Q: What surface does this minibinder cover on its target, a metazoan magnesium-dependent phosphatase 1-like protein?

A: A patch made mostly of loops, where aromatic side chains sit among acidic residues and arginines. All structures and binding effects here are computed estimates that only experiments could confirm.

Q: The target sequence is: MASANILMENESQHILPKILPKLVIFDLDYTLWPFWADTLYDLNYKSDGKGGIIGSRSSDKKKLYKDTRELLEILSKAKIPIAAASRTDDPPMAKNLLKLFDIDKYFSYKEIYPGCKVDHFKQFHKYSQFPYKEMLFFDDEERNIQDVSLLGVTCVHVDRGITKREFLDGLNLFSRKENKK

The starting binder is: MRRRYSRRFLRFLRRRFTPAELQRLLRLLHFMRRLYRRSYGGRGYYYYRREYYYIKYLINLYYYVRANA

How do they meet?

A: The binder's second and third helices lie across the target's stretch from Trp36 to Leu43, also reaching its Arg57, Ser58, Arg87 and Asp89. Each design is built on the running best and compared with it, beginning with this binder.

Q: My budget only covers replacements predicted to improve binding. Does R33K qualify?

A: It doesn't; predicted binding goes down. Arg33, in the binder's second helix, rests against the target's Trp36 and Thr39 and forms a salt bridge with Asp38. Lysine keeps the charge but is shorter and lacks the flat guanidinium group, which may matter in these surroundings. The variant has no reliable pose to check that against.

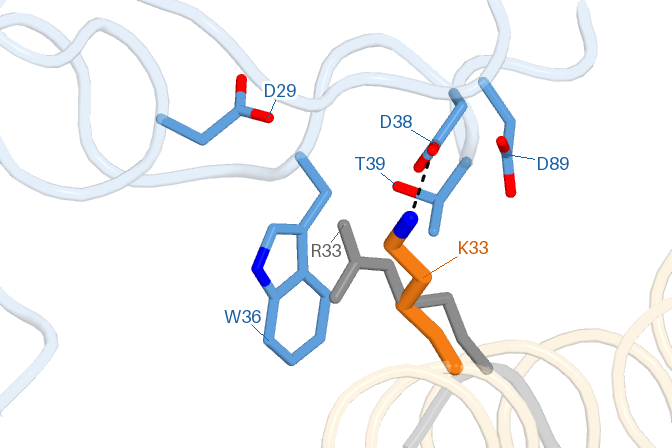
R33K near the target's Trp36, Asp38 and Thr39, with the old side chain gray, the new one orange and target residues blue. These views use one predicted model apiece and draw its polar contacts as dashes; the text goes by what most predictions agree on, which may be fewer bonds.

Q: Is R34V predicted to make the better binder?

A: No, a worse one. The binder's Arg34 also lies against the target's Trp36. Valine is short, branched and less suited to a helix, so it may lose that contact, though its placement is uncertain.

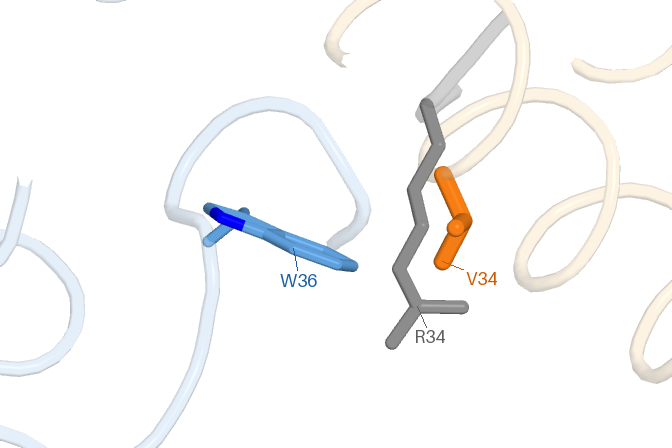
R34V beside the target's Trp36.

Q: Are L26K and R33K together expected to enhance or reduce affinity?

A: They are expected to reduce it. Leu26, in the second helix, sits against the target's Tyr41, and lysine adds a charge there. No dependable pose emerges, and R33K already fares worse alone, so this says little about Lys26.

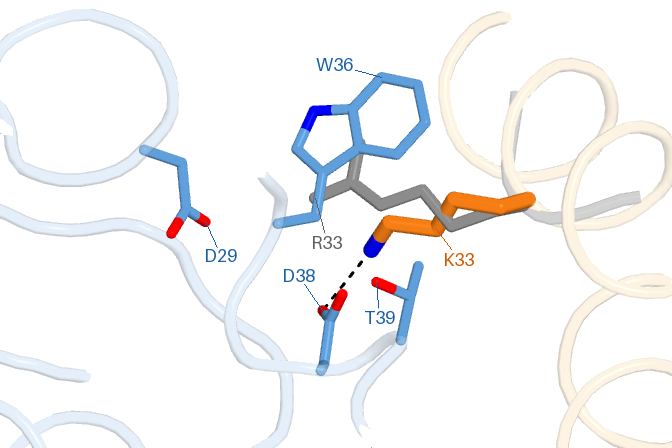
R33K with the target's Asp29, Trp36, Asp38 and Thr39.

Q: Would R33K with R37K earn a place in my budget?

A: No, predicted binding falls. The binder's Arg37 pairs with the target's Asp38 and hydrogen bonds to the backbone of Arg87, despite that residue's like charge. Lysine may bridge those partners less well, but the complex is too uncertain to separate the replacements.

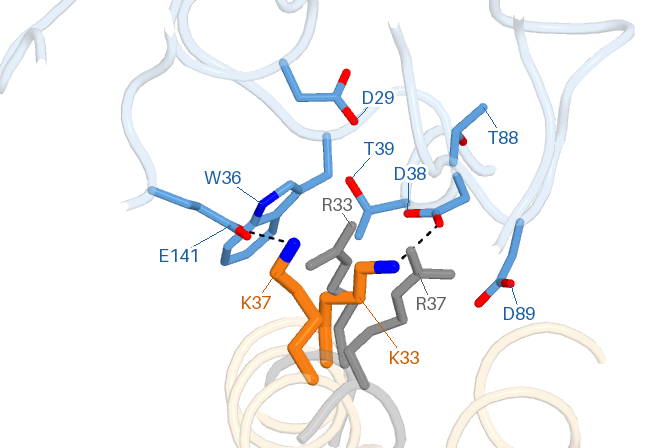
R33K and R37K among target residues including Trp36, Asp38, Asp89 and Glu141.

Q: Does H30F with R37Q give a better predicted binder?

A: No, it is predicted worse. The binder's His30 leans on the target's Trp36, and phenylalanine keeps a ring but drops its polarity. Glutamine cannot make Arg37's salt bridge with Asp38. Either could be responsible, and the new contacts are unresolved.

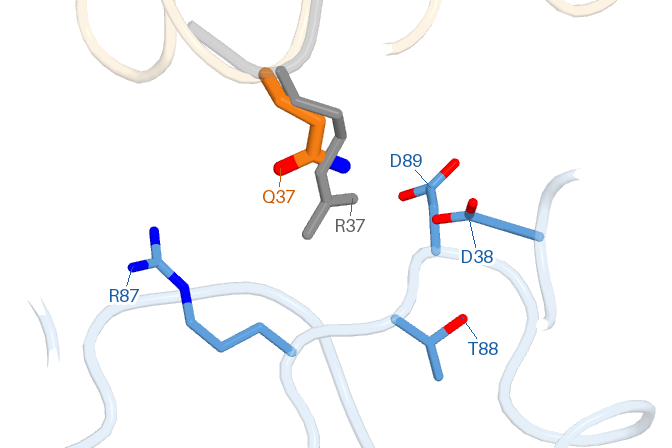
R37Q near the target's Asp38, Arg87 and Asp89.

Q: Which way is affinity expected to move with R33K and Y36F?

A: Downward. The binder's Tyr36, in the second helix, hydrogen bonds to the target's Asp89, and phenylalanine lacks the hydroxyl for that. With no trustworthy pose and R33K also present, the cost of losing it is unclear.

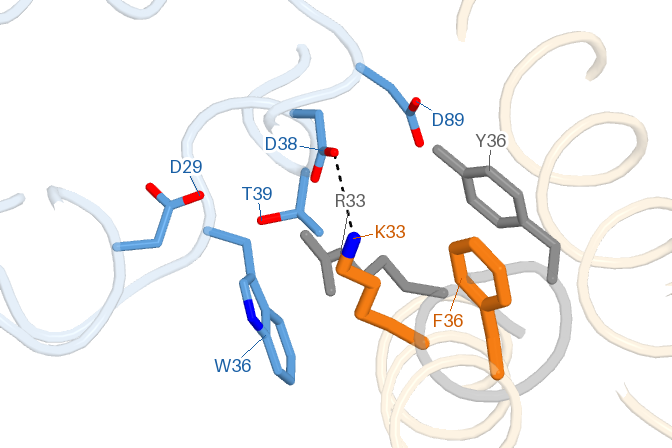
R33K and Y36F near the target's Trp36, Asp38 and Asp89.

Q: Does I59L with Y63F qualify as a predicted improvement?

A: It doesn't; predicted binding is flat. In the third helix, Leu59 touches the target's Tyr41 as isoleucine did, and Phe63 keeps tyrosine's contacts with Tyr41, Arg57 and Ser58. The binder's Leu29 also meets Thr39. Similar hydrophobic shapes seem to suffice, so the starting binder remains the running best.

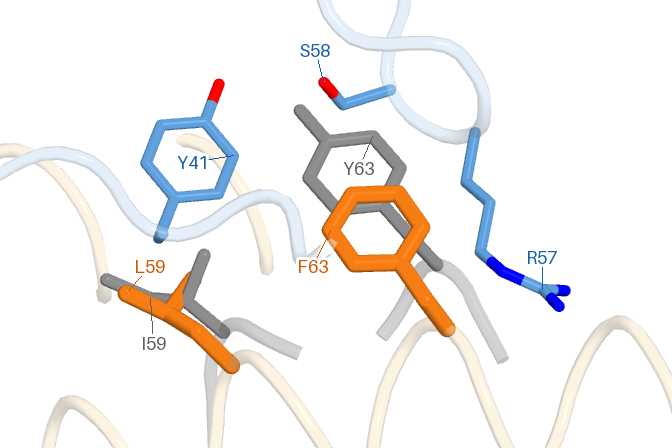
Y63F and I59L against the target's Tyr41, Arg57 and Ser58.

Q: Is the R33Y variant predicted to bind better?

A: No, far worse. Tyrosine removes the charge that pairs with the target's Asp38 and puts a rigid ring where a flexible chain lay against Trp36 and Thr39. No credible pose results, but the larger drop than with lysine suggests that positive charge matters here.

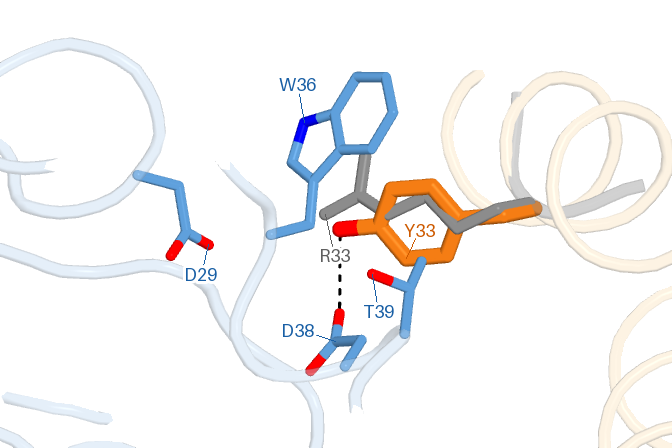
R33Y near the target's Trp36, Asp38 and Thr39.

Q: Should R37N be expected to enhance or reduce affinity?

A: Expect it to reduce affinity. Asparagine is neutral and probably too short to span the target's Asp38 and the Arg87 backbone, although its position is unsettled. This single replacement suggests that Arg37 matters in its own right.

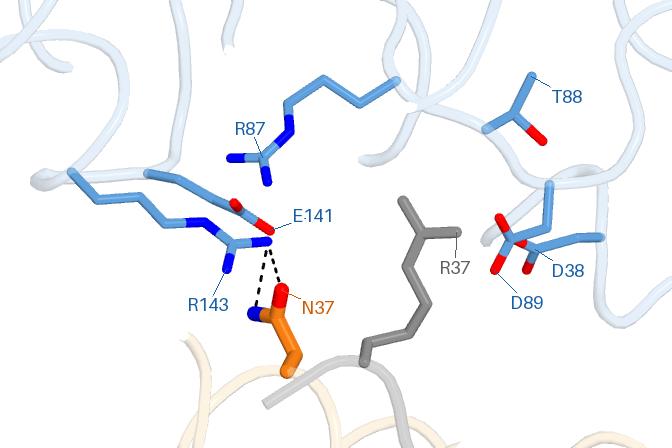
R37N near the target's Asp38, Arg87, Glu141 and Arg143.

Q: Is Y64F worth funding on its predicted binding?

A: No, the prediction is essentially level. Tyr64, in the third helix, only grazes the target's Arg57, and phenylalanine does likewise. The hydroxyl apparently contributes little.

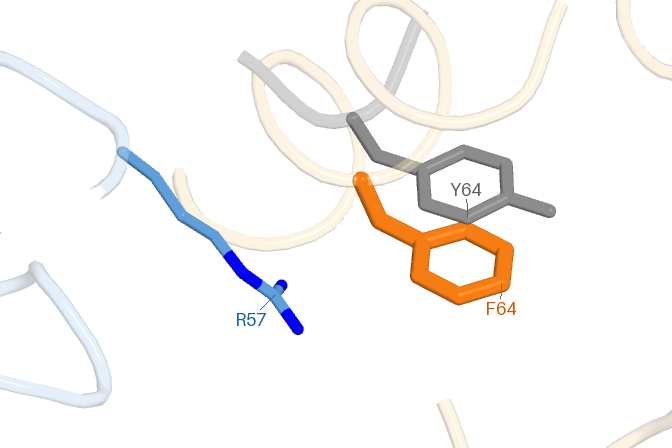
Y64F beside the target's Arg57.

Q: Is the design with L26K and Y64D predicted to be the better binder?

A: Yes, predicted better. Lys26 keeps leucine's contact with the target's Tyr41 and adds a hydrogen bond to it. Asp64 turns a glancing contact with Arg57 into a salt bridge. Elsewhere, the binder's Leu29 meets Thr39 and its Lys56 meets Tyr41. Both replacements suit their partners, so neither gets sole credit, and both enter the new running best.

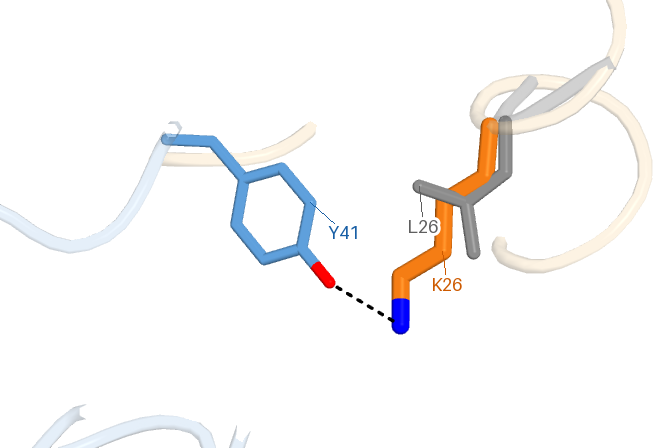
L26K against the target's Tyr41.

Q: Is Y52M expected to be enhancing or reducing?

A: Expected to be enhancing. Tyr52, in the third helix, hydrogen bonds to the backbone of the target's Asp38, which methionine merely brushes. The binder's Tyr36, Arg49 and Tyr53 gain contacts with Asp89, while its Lys56 and Tyr63 lose theirs with Tyr41, and Lys56 releases the Leu40 backbone. A flexible side chain may let the binder settle toward Asp89, but the contacts don't clearly explain the gain. Met52 joins the running best.

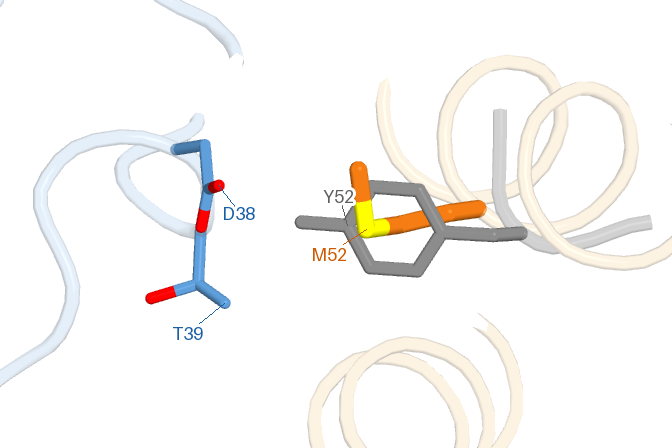
Y52M near the target's Asp38 and Thr39.

Q: Do the predictions justify spending on Y36D with Y63N?

A: They don't; predicted binding drops sharply. Aspartate puts a negative charge where the binder's Tyr36 bonded to the target's Asp89, inviting repulsion. Asparagine removes the ring covering Arg57 and Ser58. Both are plausible causes, and no convincing pose is available to distinguish them.

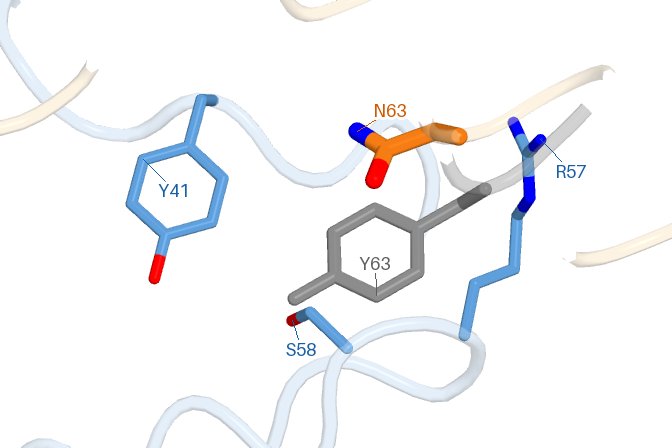
Y63N near the target's Tyr41, Arg57 and Ser58, with the variant laid onto the earlier design's pose.

Q: Is a design carrying Y53R and D64A predicted to bind better?

A: No, comparably. In the third helix, Arg53 trades tyrosine's hydrogen bonds and packing with the target's Asp89 for a salt bridge, while Ala64 gives up the salt bridge to Arg57. The binder's Tyr40 reaches Gly115, and its Lys56 leaves Thr39. Gains and losses may cancel, or each may be small.

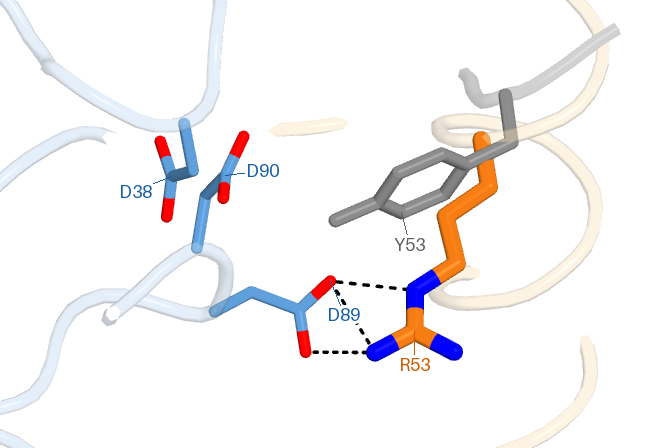
Y53R near the target's Asp38, Asp89 and Asp90.

Q: Is Y63W expected to raise or lower affinity?

A: Expected to do neither. Tryptophan covers the target's Arg57 and Ser58 as tyrosine does, while the binder's Tyr36 and Tyr53 lose some contact with Asp89. The site seems to accept a larger ring without rewarding it.

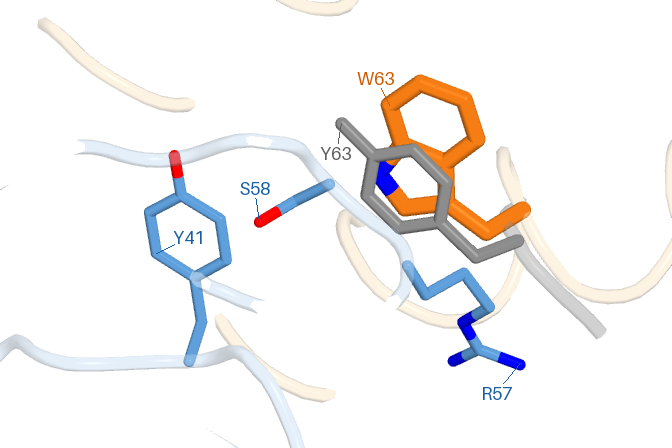
Y63W beside the target's Tyr41, Arg57 and Ser58.

Q: Would K56Q with Y63H make the cut on predicted binding?

A: No, it falls steeply. Lys56, in the third helix, hydrogen bonds to the backbone of the target's Asp38, touches Thr39 and pairs with Asp90. Glutamine loses the charge, while histidine offers Arg57 and Ser58 a smaller, more polar ring. The pose is doubtful, and either change could be the cause.

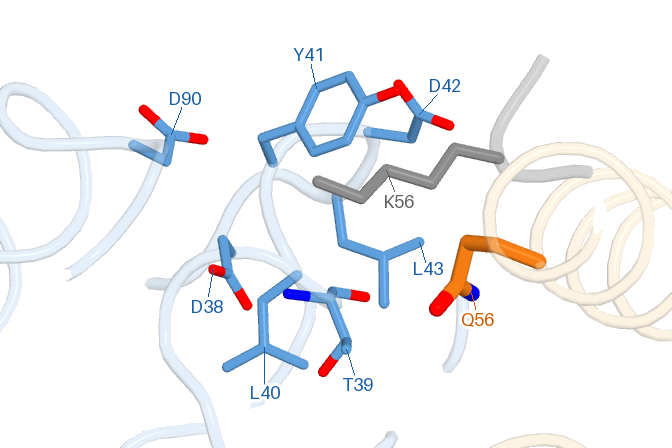
K56Q near the target's Asp38 to Leu43 stretch and Asp90.

Q: Is K26P with D64K predicted to beat the running best?

A: No, predicted worse. Pro26 still touches the target's Tyr41 but loses the hydrogen bond and may strain the helix. Lys64 replaces the salt bridge to Arg57 with a like charge. The binder's Tyr63 regains Tyr41 and its Lys56 leaves Thr39. Both replacements look unfavorable, though their shares are unknown.

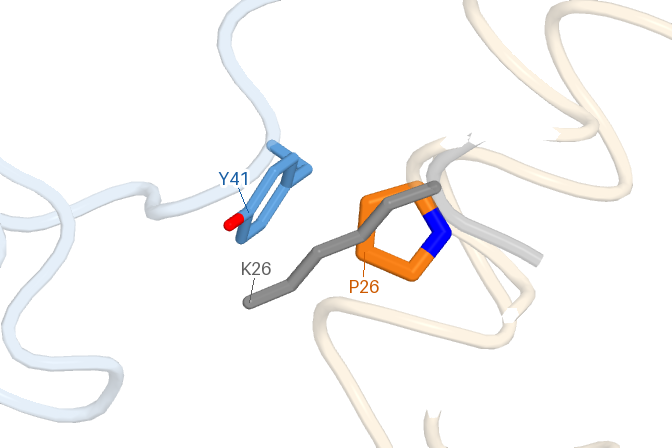
K26P beside the target's Tyr41.

Q: Are R33K and Y36K expected to enhance or reduce affinity?

A: Expected to enhance it, and both are carried forward. Lys33 keeps arginine's packing on the target's Trp36, Asp38 and Thr39, along with the Asp38 salt bridge. Lys36 exchanges tyrosine's hydrogen bond and packing with Asp89 for salt bridges to Asp38 and Asp89. The binder's Tyr45 takes over from Tyr53 in hydrogen bonding to Asp89, His30 gains Thr39, and Arg37 meets Trp36 and escapes the charge of Arg87.

Added positive charge between the aspartates plausibly helps. R33K fares worse in the starting binder, so its effect may depend on its surroundings, but neither replacement is isolated here.

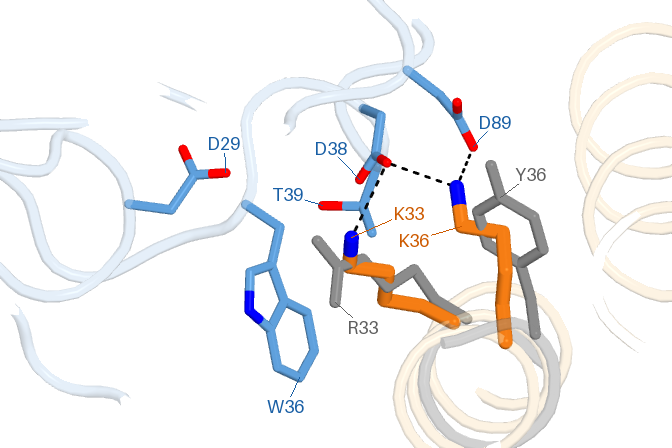
R33K and Y36K near the target's Trp36, Asp38, Thr39 and Asp89.

Q: Which design is best overall?

A: That one, carrying L26K, R33K, Y36K, Y52M and Y64D. It is predicted to bind far better than the start, with a confidently modelled interface.

Its sequence is: MRRRYSRRFLRFLRRRFTPAELQRLKRLLHFMKRLKRRSYGGRGYYYYRREMYYIKYLINLYYDVRANA

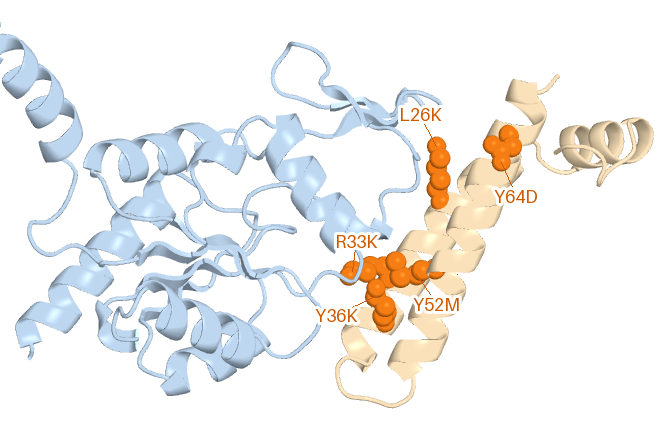
The final complex, with the target pale blue, the binder pale orange and side chains that differ from the start as orange spheres.

Q: What does this target want from a binder?

A: The predictions favor positive side chains facing its acidic residues: the binder's Lys33 and Lys36 at Asp38, Lys36 and Arg49 at Asp89, and Lys56 at Asp90. They favor keeping Arg34 and Arg37, which lie against the target's Trp36, with Arg37 finally pairing with Glu141.

Around the target's Tyr41, they favor a side chain at binder position 26 that both packs and hydrogen bonds, and an aliphatic one at 59. Arg57 suits a large aromatic ring at 63 and an aspartate at 64, though that salt bridge may be dispensable. At 52, methionine is preferred to tyrosine.

They disfavor tyrosine at 33 and short side chains at 34 or 37. On the weaker evidence of paired replacements, avoid proline at 26, a neutral residue at 56, small polar residues at 63, and like charges facing the target's Asp89 or Arg57.